# Antibody Fv variants against a minor tail protein

Target, the minor tail protein from unclassified Caudoviricetes: MGYTYTDFAGLRVPDENAADDVPADLSFLAEQLDTALVLKATTVADRDSKFYDAPSGVICVVRATPSGTVSGVYIKTGNEGTATWGTLWEPPSALELTQITLNDQFTTRGTPTYDPGVYREPGGIFAQMSGAIVRVDGGQIASSSVIGYLPSGFLPLRPANDFAVAITSSSTYTTSEPKVSLSGDGTITYYGTPTNWVGFDSIRYFLAQS

Starting Fv (chains numbered sequentially; H: marks heavy, L: light, and target residues have no prefix): VH: QVQLQESGPGLVKPSETLSLTCTVSGFSLSEDDSHWVRQAPGKGLEWLGVIDFGGNEHYNTPFTSRLTISVDTSKNQFSLKLSSVTAADTAVYYCARQDPKNDWHWGQGTLVTVSS VL: EIVLTQSPDFQSVTPKEKVTITCRASQSVKKRLHWYQQKPDQSPKLLIKHASYLLSGIPSRFSGSGSGTDFTLTINSLEAEDAATYYCQQAYSWPITFGQGTKLEIK

Computed backbone of the complex, before any changes:
Amino acid sequence: MGYTYTDFAGLRVPDENAADDVPADLSFLAEQLDTALVLKATTVADRDSKFYDAPSGVICVVRATPSGTVSGVYIKTGNEGTATWGTLWEPPSALELTQITLNDQFTTRGTPTYDPGVYREPGGIFAQMSGAIVRVDGGQIASSSVIGYLPSGFLPLRPANDFAVAITSSSTYTTSEPKVSLSGDGTITYYGTPTNWVGFDSIRYFLAQS
Amino acid sequence: QVQLQESGPGLVKPSETLSLTCTVSGFSLSEDDSHWVRQAPGKGLEWLGVIDFGGNEHYNTPFTSRLTISVDTSKNQFSLKLSSVTAADTAVYYCARQDPKNDWHWGQGTLVTVSS
Amino acid sequence: EIVLTQSPDFQSVTPKEKVTITCRASQSVKKRLHWYQQKPDQSPKLLIKHASYLLSGIPSRFSGSGSGTDFTLTINSLEAEDAATYYCQQAYSWPITFGQGTKLEIK
Repeated sequence: MGYTYTDFAGLRVPDENAADDVPADLSFLAEQLDTALVLKATTVADRDSKFYDAPSGVICVVRATPSGTVSGVYIKTGNEGTATWGTLWEPPSALELTQITLNDQFTTRGTPTYDPGVYREPGGIFAQMSGAIVRVDGGQIASSSVIGYLPSGFLPLRPANDFAVAITSSSTYTTSEPKVSLSGDGTITYYGTPTNWVGFDSIRYFLAQS
Repeated sequence: QVQLQESGPGLVKPSETLSLTCTVSGFSLSEDDSHWVRQAPGKGLEWLGVIDFGGNEHYNTPFTSRLTISVDTSKNQFSLKLSSVTAADTAVYYCARQDPKNDWHWGQGTLVTVSS
Repeated sequence: EIVLTQSPDFQSVTPKEKVTITCRASQSVKKRLHWYQQKPDQSPKLLIKHASYLLSGIPSRFSGSGSGTDFTLTINSLEAEDAATYYCQQAYSWPITFGQGTKLEIK
């Protein structure tokens, strides 16, 4: 008696038989909309502050100005009284190199451009290694050499991963293909013919998911 | 045995472009990094910049707007161009190759005087 | 920019004596520090790479040590031919830099 409901959002609308109470009907409509709208914030900090008491499931678009570029779209995953949000979308970020930890017997091949490290790709599913190494003592890198360790937060999803890698040019090719193995604990190991340097640019792997 | 030889004009007028070429013999440029270093008379060594084997360029901060380093692998040469020179650019200019083992091999150096 | 400060700037040394030259980096360069010798009117010559690795053909009286910020070049029995200017160089970060130089003379 007295109400109908909209087809898509199920919003309550007074009909001809409803009581004459415009302020009550407007207040009810406003409360229905308050949790159904896509919310707006200027920053992630603004989102967290303004919608601290919003229920889980609300969606917030973040942009610095009303006509500006969207910097993110989020869904509240926490209940009222939290600042817990999941990311629905963010623009691709600039890549930042995180250096690997080299064993003391190794150093960068050449200039700092070749500093060995790893990038986290957009989306957080893949990492890409970069750089090249040589021995400090001028010797060759032997098969089964532990080169170093991946940084915290960059561990592979799988416990064993093997990648073909670039090494010193040679007029002789007589043994197994050069490779680098990444173990699940982040250990980086070279296998192949002894070589003056090993490059990592070919290595792209699945990150362990948290 | 690696040999490097700088070549170019020994005298350059102020505001003009200094151009030098380094010719490398006994070595392929394909795995090495190509550096330029200079030394003003009676002064220390100053690194100018590099072009690496992948074609990436890095220049010392004072030179980023006026220095270009390039490589021609078919001629086994790499080059320096320094625009808008002044008397402060008078120096011995060295080319140097950094090989994949991090050994540096230097040319003989060539004196370039900037004078009217 | 990483500044390399050598000490001393100049040293006059008696033949056969031990010479020590230091290089201090303004930030850690780990082991990416190299030592050069430059005789008058000659190009620089690499003596030691990676702080302590002596290049082939360099006399065994030369040695290097250090890691991080403090590095030392040692000549254990100076020869007359060792009179030269010595430079340290870091290749750890951009820009690549040299020390100001240490000139050795023979008494």

All structures and binding effects described here, however plausible, were predicted rather than measured.

## 1. L:R32L

In CDR-L1, L:R32 hydrogen-bonded to T108 and the G110 backbone. Replacing it with leucine left predicted affinity essentially unchanged, and the starting design was retained. Leucine rested against T107, while H:D33 gained contact with T111 and L:K30 bonded to Q99, possibly offsetting the lost bonds.

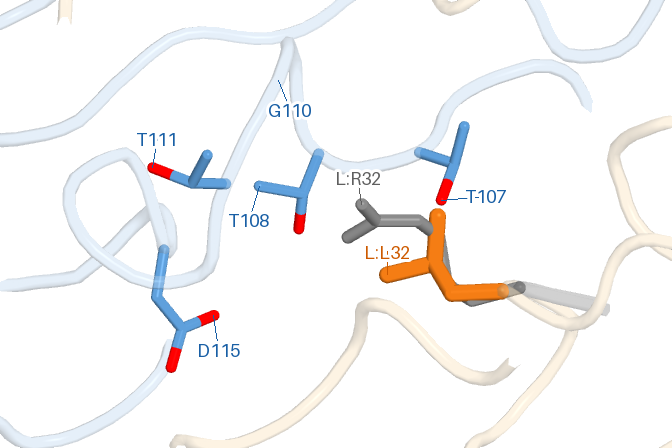
L:R32L, with the old side chain in gray, the new one in orange, and target residues including T107, T108 and G110 in blue. Here and below, any dashes link polar atoms that lie close in one sampled model; the text counts only contacts that most of the models share.

## 2. H:N102E

H:N102, in CDR-H3, hydrogen-bonded to the backbone of T108 and G110. With glutamate there, computed binding went down sharply. The complex could not be modelled reliably, but glutamate lacks the amide's hydrogen-bond donor and would probably be repelled by backbone carbonyls.

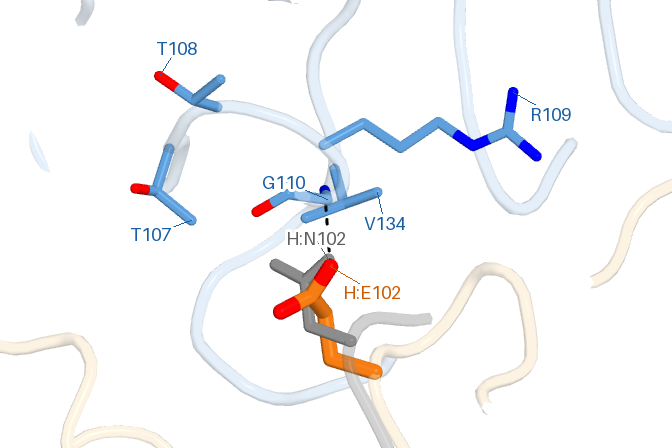
H:N102E beside target residues T108, R109 and G110.

## 3. L:W94Y

Tyrosine replaced the CDR-L3 tryptophan that lay against T111, P112 and T113. The variant underperformed in silico. Tyrosine still touched T111 and P112 and formed hydrogen bonds to T111 and T113, which may not have repaid the cost of removing water from its hydroxyl.

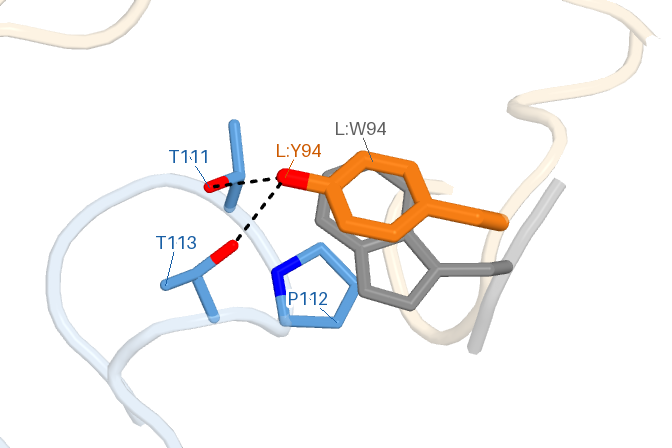
L:W94Y beside target residues T111, P112 and T113.

## 4. H:D52M/L:S93L

H:D52 in CDR-H2 contacted and hydrogen-bonded to Y114, whereas L:S93 in CDR-L3 only grazed P112. Making both hydrophobic caused a large decrease in predicted affinity. No dependable structure emerged. Loss of the polar contact at H:52 was a plausible cause, but the two mutations' effects could not be separated.

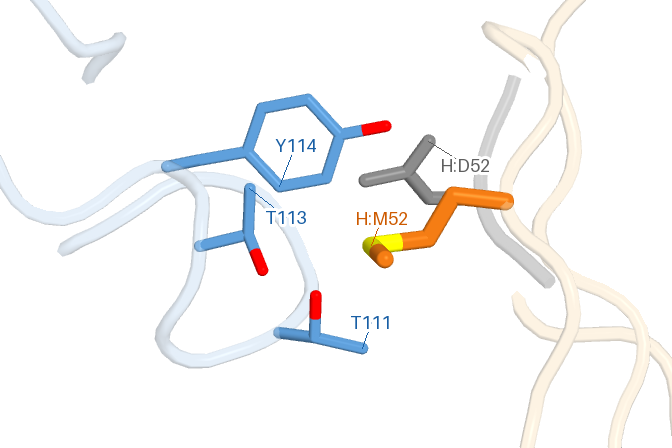
H:D52M beside target residues T111, T113 and Y114.

## 5. H:P100R

Arginine replaced a CDR-H3 proline that made marginal contact with R109, V134 and W197. Computed binding fell steeply. The binding geometry was uncertain, although a long, positive side chain might have been crowded or repelled near R109.

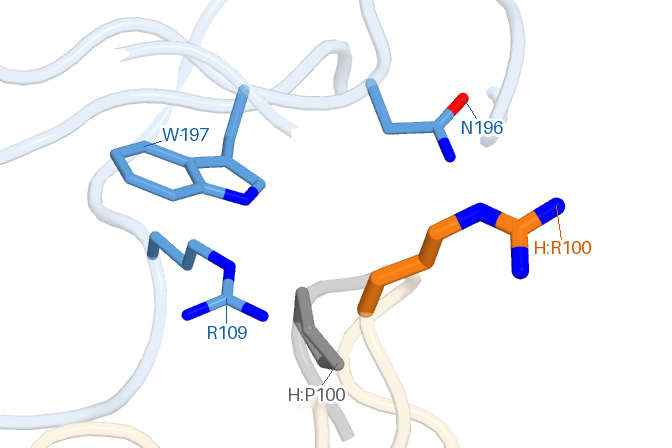
H:P100R beside target residues R109, N196 and W197.

## 6. H:D52E

This mutation lengthened the aspartate bonded to Y114 by one methylene while keeping its charge. Predicted affinity increased, making this the best design so far. Glutamate hydrogen-bonded to T111 and T113 and lay against T113 and Y114, suggesting that extra reach brought the carboxylate to the threonines. Elsewhere, H:P100 met R109, H:K101 met G138, and L:K30 bonded to Q99.

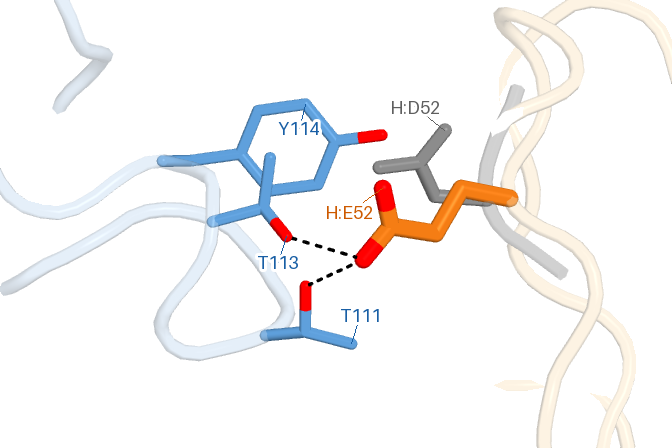
H:D52E beside target residues T111, T113 and Y114.

## 7. L:Y53F

L:Y53, in CDR-L2, leaned on D137 and hydrogen-bonded to its backbone. Without the hydroxyl, the variant performed about as well in silico as the H:D52E design and was not kept. Phenylalanine preserved the D137 contact, implying that the hydrogen bond added little.

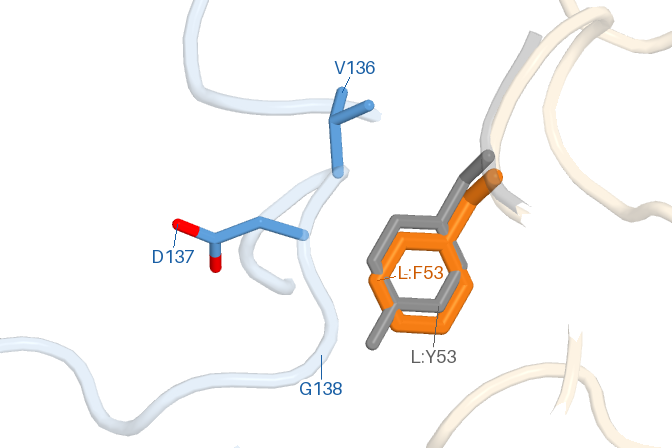
L:Y53F beside target residues V136, D137 and G138.

## 8. L:R32Q

Glutamine replaced the arginine that touched T108 and bonded to it and to the G110 backbone. Computed binding hardly moved, and arginine stayed. Glutamine hydrogen-bonded to T107 and the T108 backbone, apparently a fair exchange that required no positive charge.

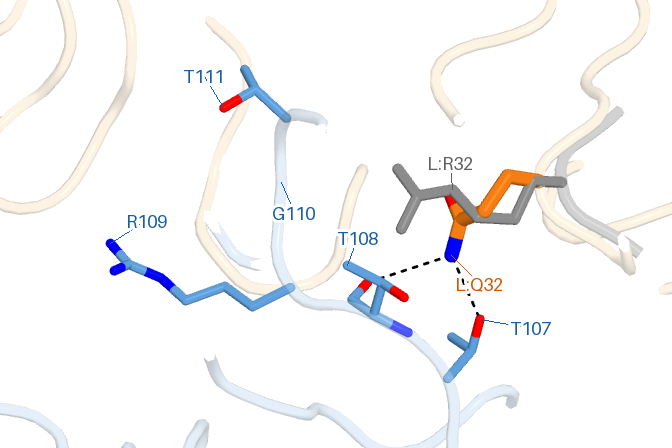
L:R32Q beside target residues T107, T108 and G110.

## 9. L:W94F

L:W94, now resting against T111 and P112, was changed to phenylalanine. The variant outperformed the best design so far in silico, so H:D52E/L:W94F was carried forward. The smaller ring kept both contacts and H:D33 gained contact with Y114, although the H:K101 contact with G138 and the L:K30 bond to Q99 were lost. Together with the earlier tyrosine result, this suggested a preference for a compact, nonpolar ring beside P112.

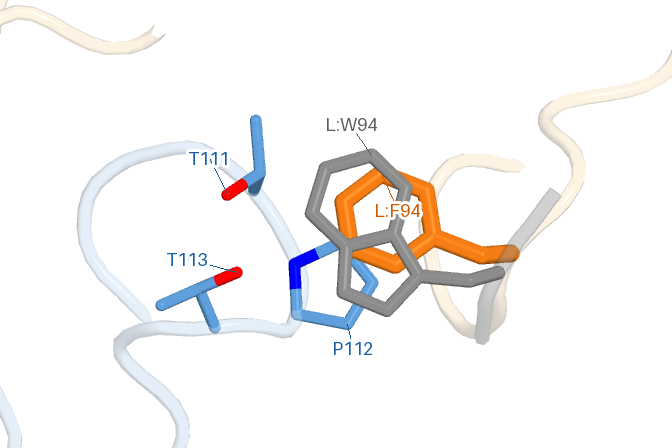
L:W94F beside target residues T111, P112 and T113.

## 10. L:R32S

In this background, L:R32 touched T108, bonded to the G110 backbone and formed a salt bridge with D115. Predicted affinity decreased with serine, which only brushed T107. Since leucine and glutamine had been tolerated, serine was probably too short to engage the T107–T108 strand.

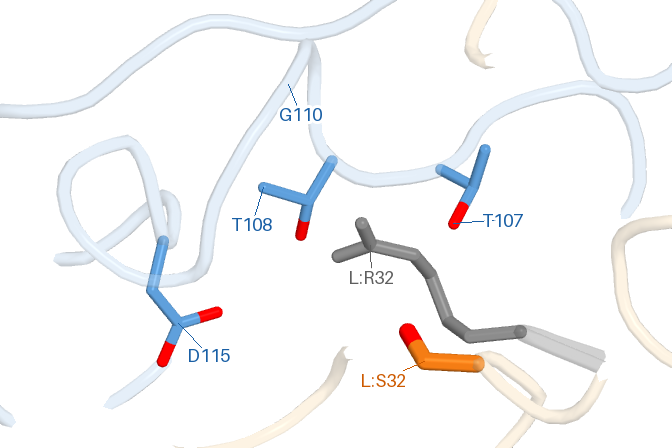
L:R32S beside target residues T107, T108, G110 and D115.

## 11. H:E31A/H:N102Q

H:E31, in CDR-H1, hydrogen-bonded to S169 and, through its own backbone, to R109, while H:N102 held the T108 and G110 backbone. The double mutant underperformed by a wide margin in silico. Glutamine kept the bonds to T108 and G110, but alanine retained only faint contact with R109, and L:R32 and H:K101 lost their bonds to G110 and G138, respectively. Removing the glutamate, lengthening the amide, or both could have been responsible.

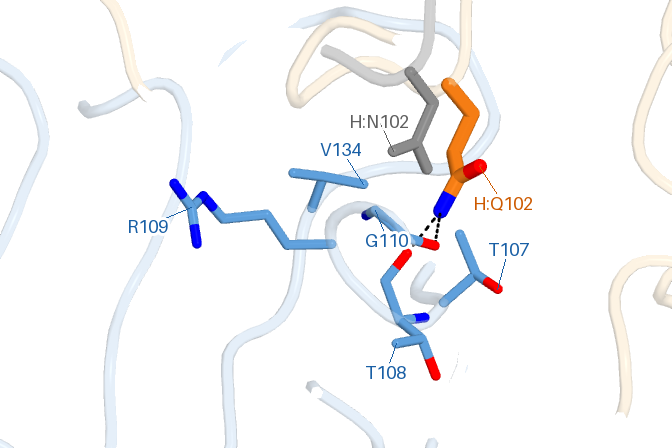
H:N102Q beside target residues T108, R109 and G110.

## 12. H:H58N

Asparagine replaced the CDR-H2 histidine that hydrogen-bonded to T113. Predicted affinity held about level, and the mutation was not adopted. Asparagine made no persistent target contact, so the bond appeared dispensable, perhaps because H:E52 also engaged T113.

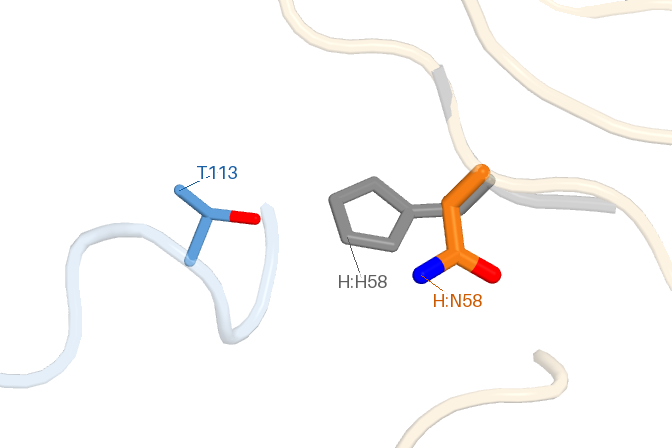
H:H58N beside target residue T113.

## 13. L:Y53T/L:S93I

L:Y53 lay against D137 and G138 and bonded to the D137 backbone, while L:S93 scarcely reached P112. Computed binding was similar after both mutations, and neither was kept. Threonine touched D137 and bonded to the V136 backbone, plausibly standing in for tyrosine. Isoleucine remained at the fringe of P112.

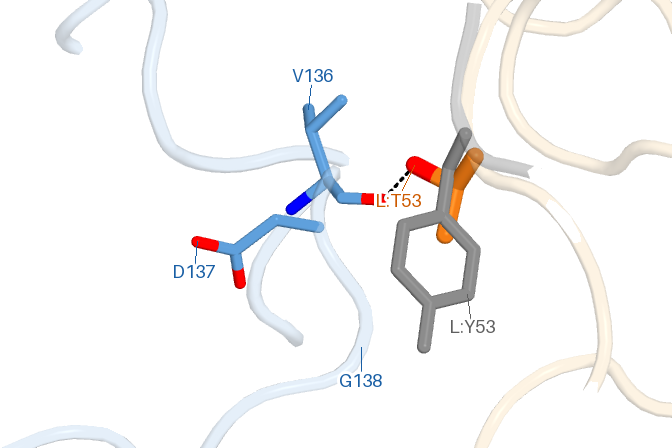
L:Y53T beside target residues V136, D137 and G138.

## 14. H:H35Y

H:H35, in CDR-H1, had only glancing contact with T111. Tyrosine made no clear difference in silico, so histidine remained. The new ring was equally peripheral to T111, suggesting that it was accommodated without adding a useful interaction.

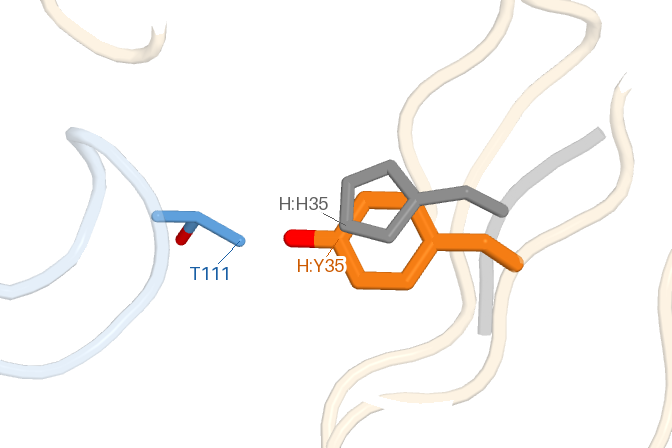
H:H35Y beside target residue T111.

## 15. H:D33N

The CDR-H1 aspartate, which touched T111 and Y114 and hydrogen-bonded to Y114, became a neutral amide. Predicted affinity decreased greatly. Asparagine merely skimmed G110, T111 and Y114. As the two residues are similar in size, the carboxylate, a stronger hydrogen-bond acceptor, was probably what mattered.

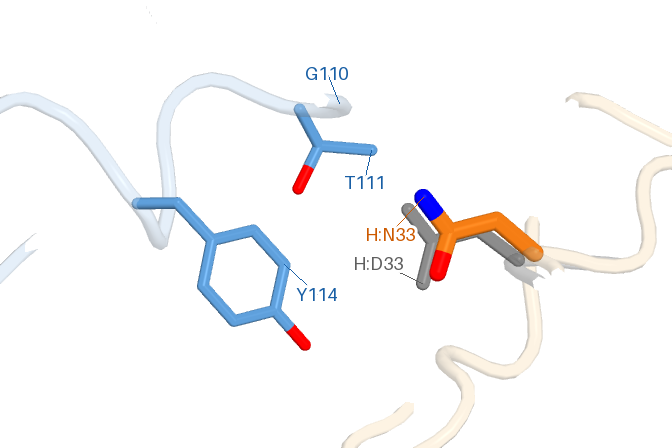
H:D33N beside target residues G110, T111 and Y114.

## 16. H:H35T

Threonine replaced the histidine that grazed T111. Computed binding went down. Threonine had no stable target contact, and H:D33 lost contact with T111. That loss had also occurred with the tolerated tyrosine, so the contacts did not explain the result. A ring here may support neighbouring antibody residues.

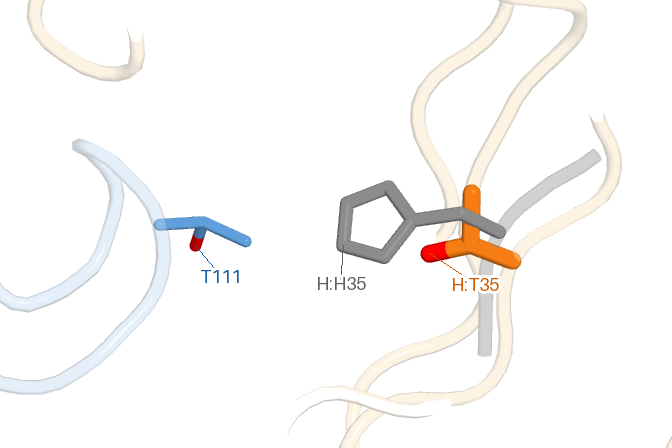
H:H35T beside target residue T111.

## 17. H:P100E/L:A91L

H:P100 sat against W197, and L:A91 in CDR-L3 made minimal contact with P112. With glutamate and leucine in their places, predicted affinity increased, and both were kept. Glutamate hydrogen-bonded to T168, N196 and W197 and lay against the latter two, while leucine stayed marginal to P112. These bonds, and a charge complementary to nearby R109, offered a possible explanation, but neither mutation was tested alone.

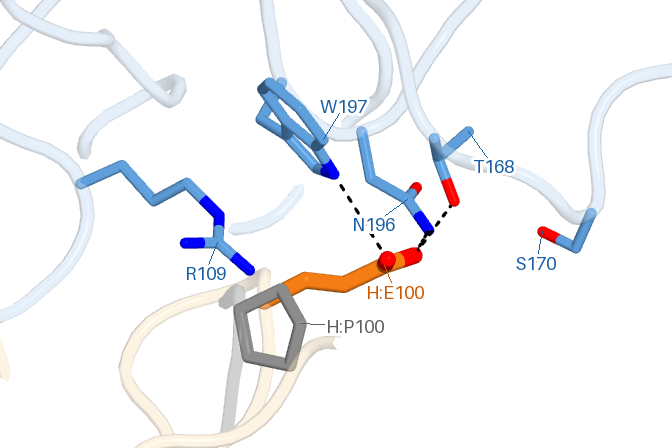
H:P100E beside target residues R109, T168, N196 and W197.

## Final design

The best design overall carried H:D52E/H:P100E/L:A91L/L:W94F. It far outperformed the starting Fv in silico, and its interface was modelled with confidence.

Final sequence: VH: QVQLQESGPGLVKPSETLSLTCTVSGFSLSEDDSHWVRQAPGKGLEWLGVIEFGGNEHYNTPFTSRLTISVDTSKNQFSLKLSSVTAADTAVYYCARQDEKNDWHWGQGTLVTVSS VL: EIVLTQSPDFQSVTPKEKVTITCRASQSVKKRLHWYQQKPDQSPKLLIKHASYLLSGIPSRFSGSGSGTDFTLTINSLEAEDAATYYCQQLYSFPITFGQGTKLEIK

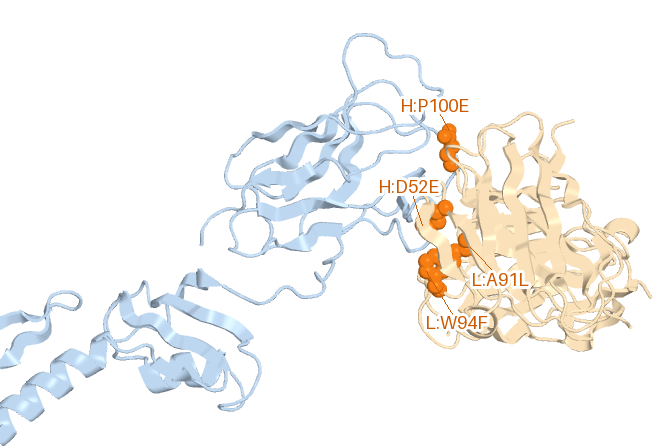
The final complex, with the target in pale blue, the Fv in pale orange and side chains that differ from the start as orange spheres.

## What the predictions favored

The modelled interface centred on target residues T107–Y114, a stretch rich in hydroxyls and accessible backbone. The predictions favored precisely placed polar groups there: aspartate at H:33 for Y114, the longer glutamate at H:52 for T111 and T113, and asparagine at H:102 for the T108 and G110 backbone. Phenylalanine was preferred at L:94 against T111 and P112, while L:32 appeared to need reach more than charge.

Glutamates at H:31, facing S169, and H:100, facing T168, N196 and W197, also belonged to the favored design, although the evidence for each came from paired mutations. L:53, L:93 and H:58 tolerated some change, and H:35 accepted either ring tried.

The predictions argued against neutralizing H:D33, placing glutamate at H:102 or arginine at H:100, using tyrosine at L:94, and putting small residues at L:32 or H:35. They also disfavored the pairs H:D52M/L:S93L and H:E31A/H:N102Q.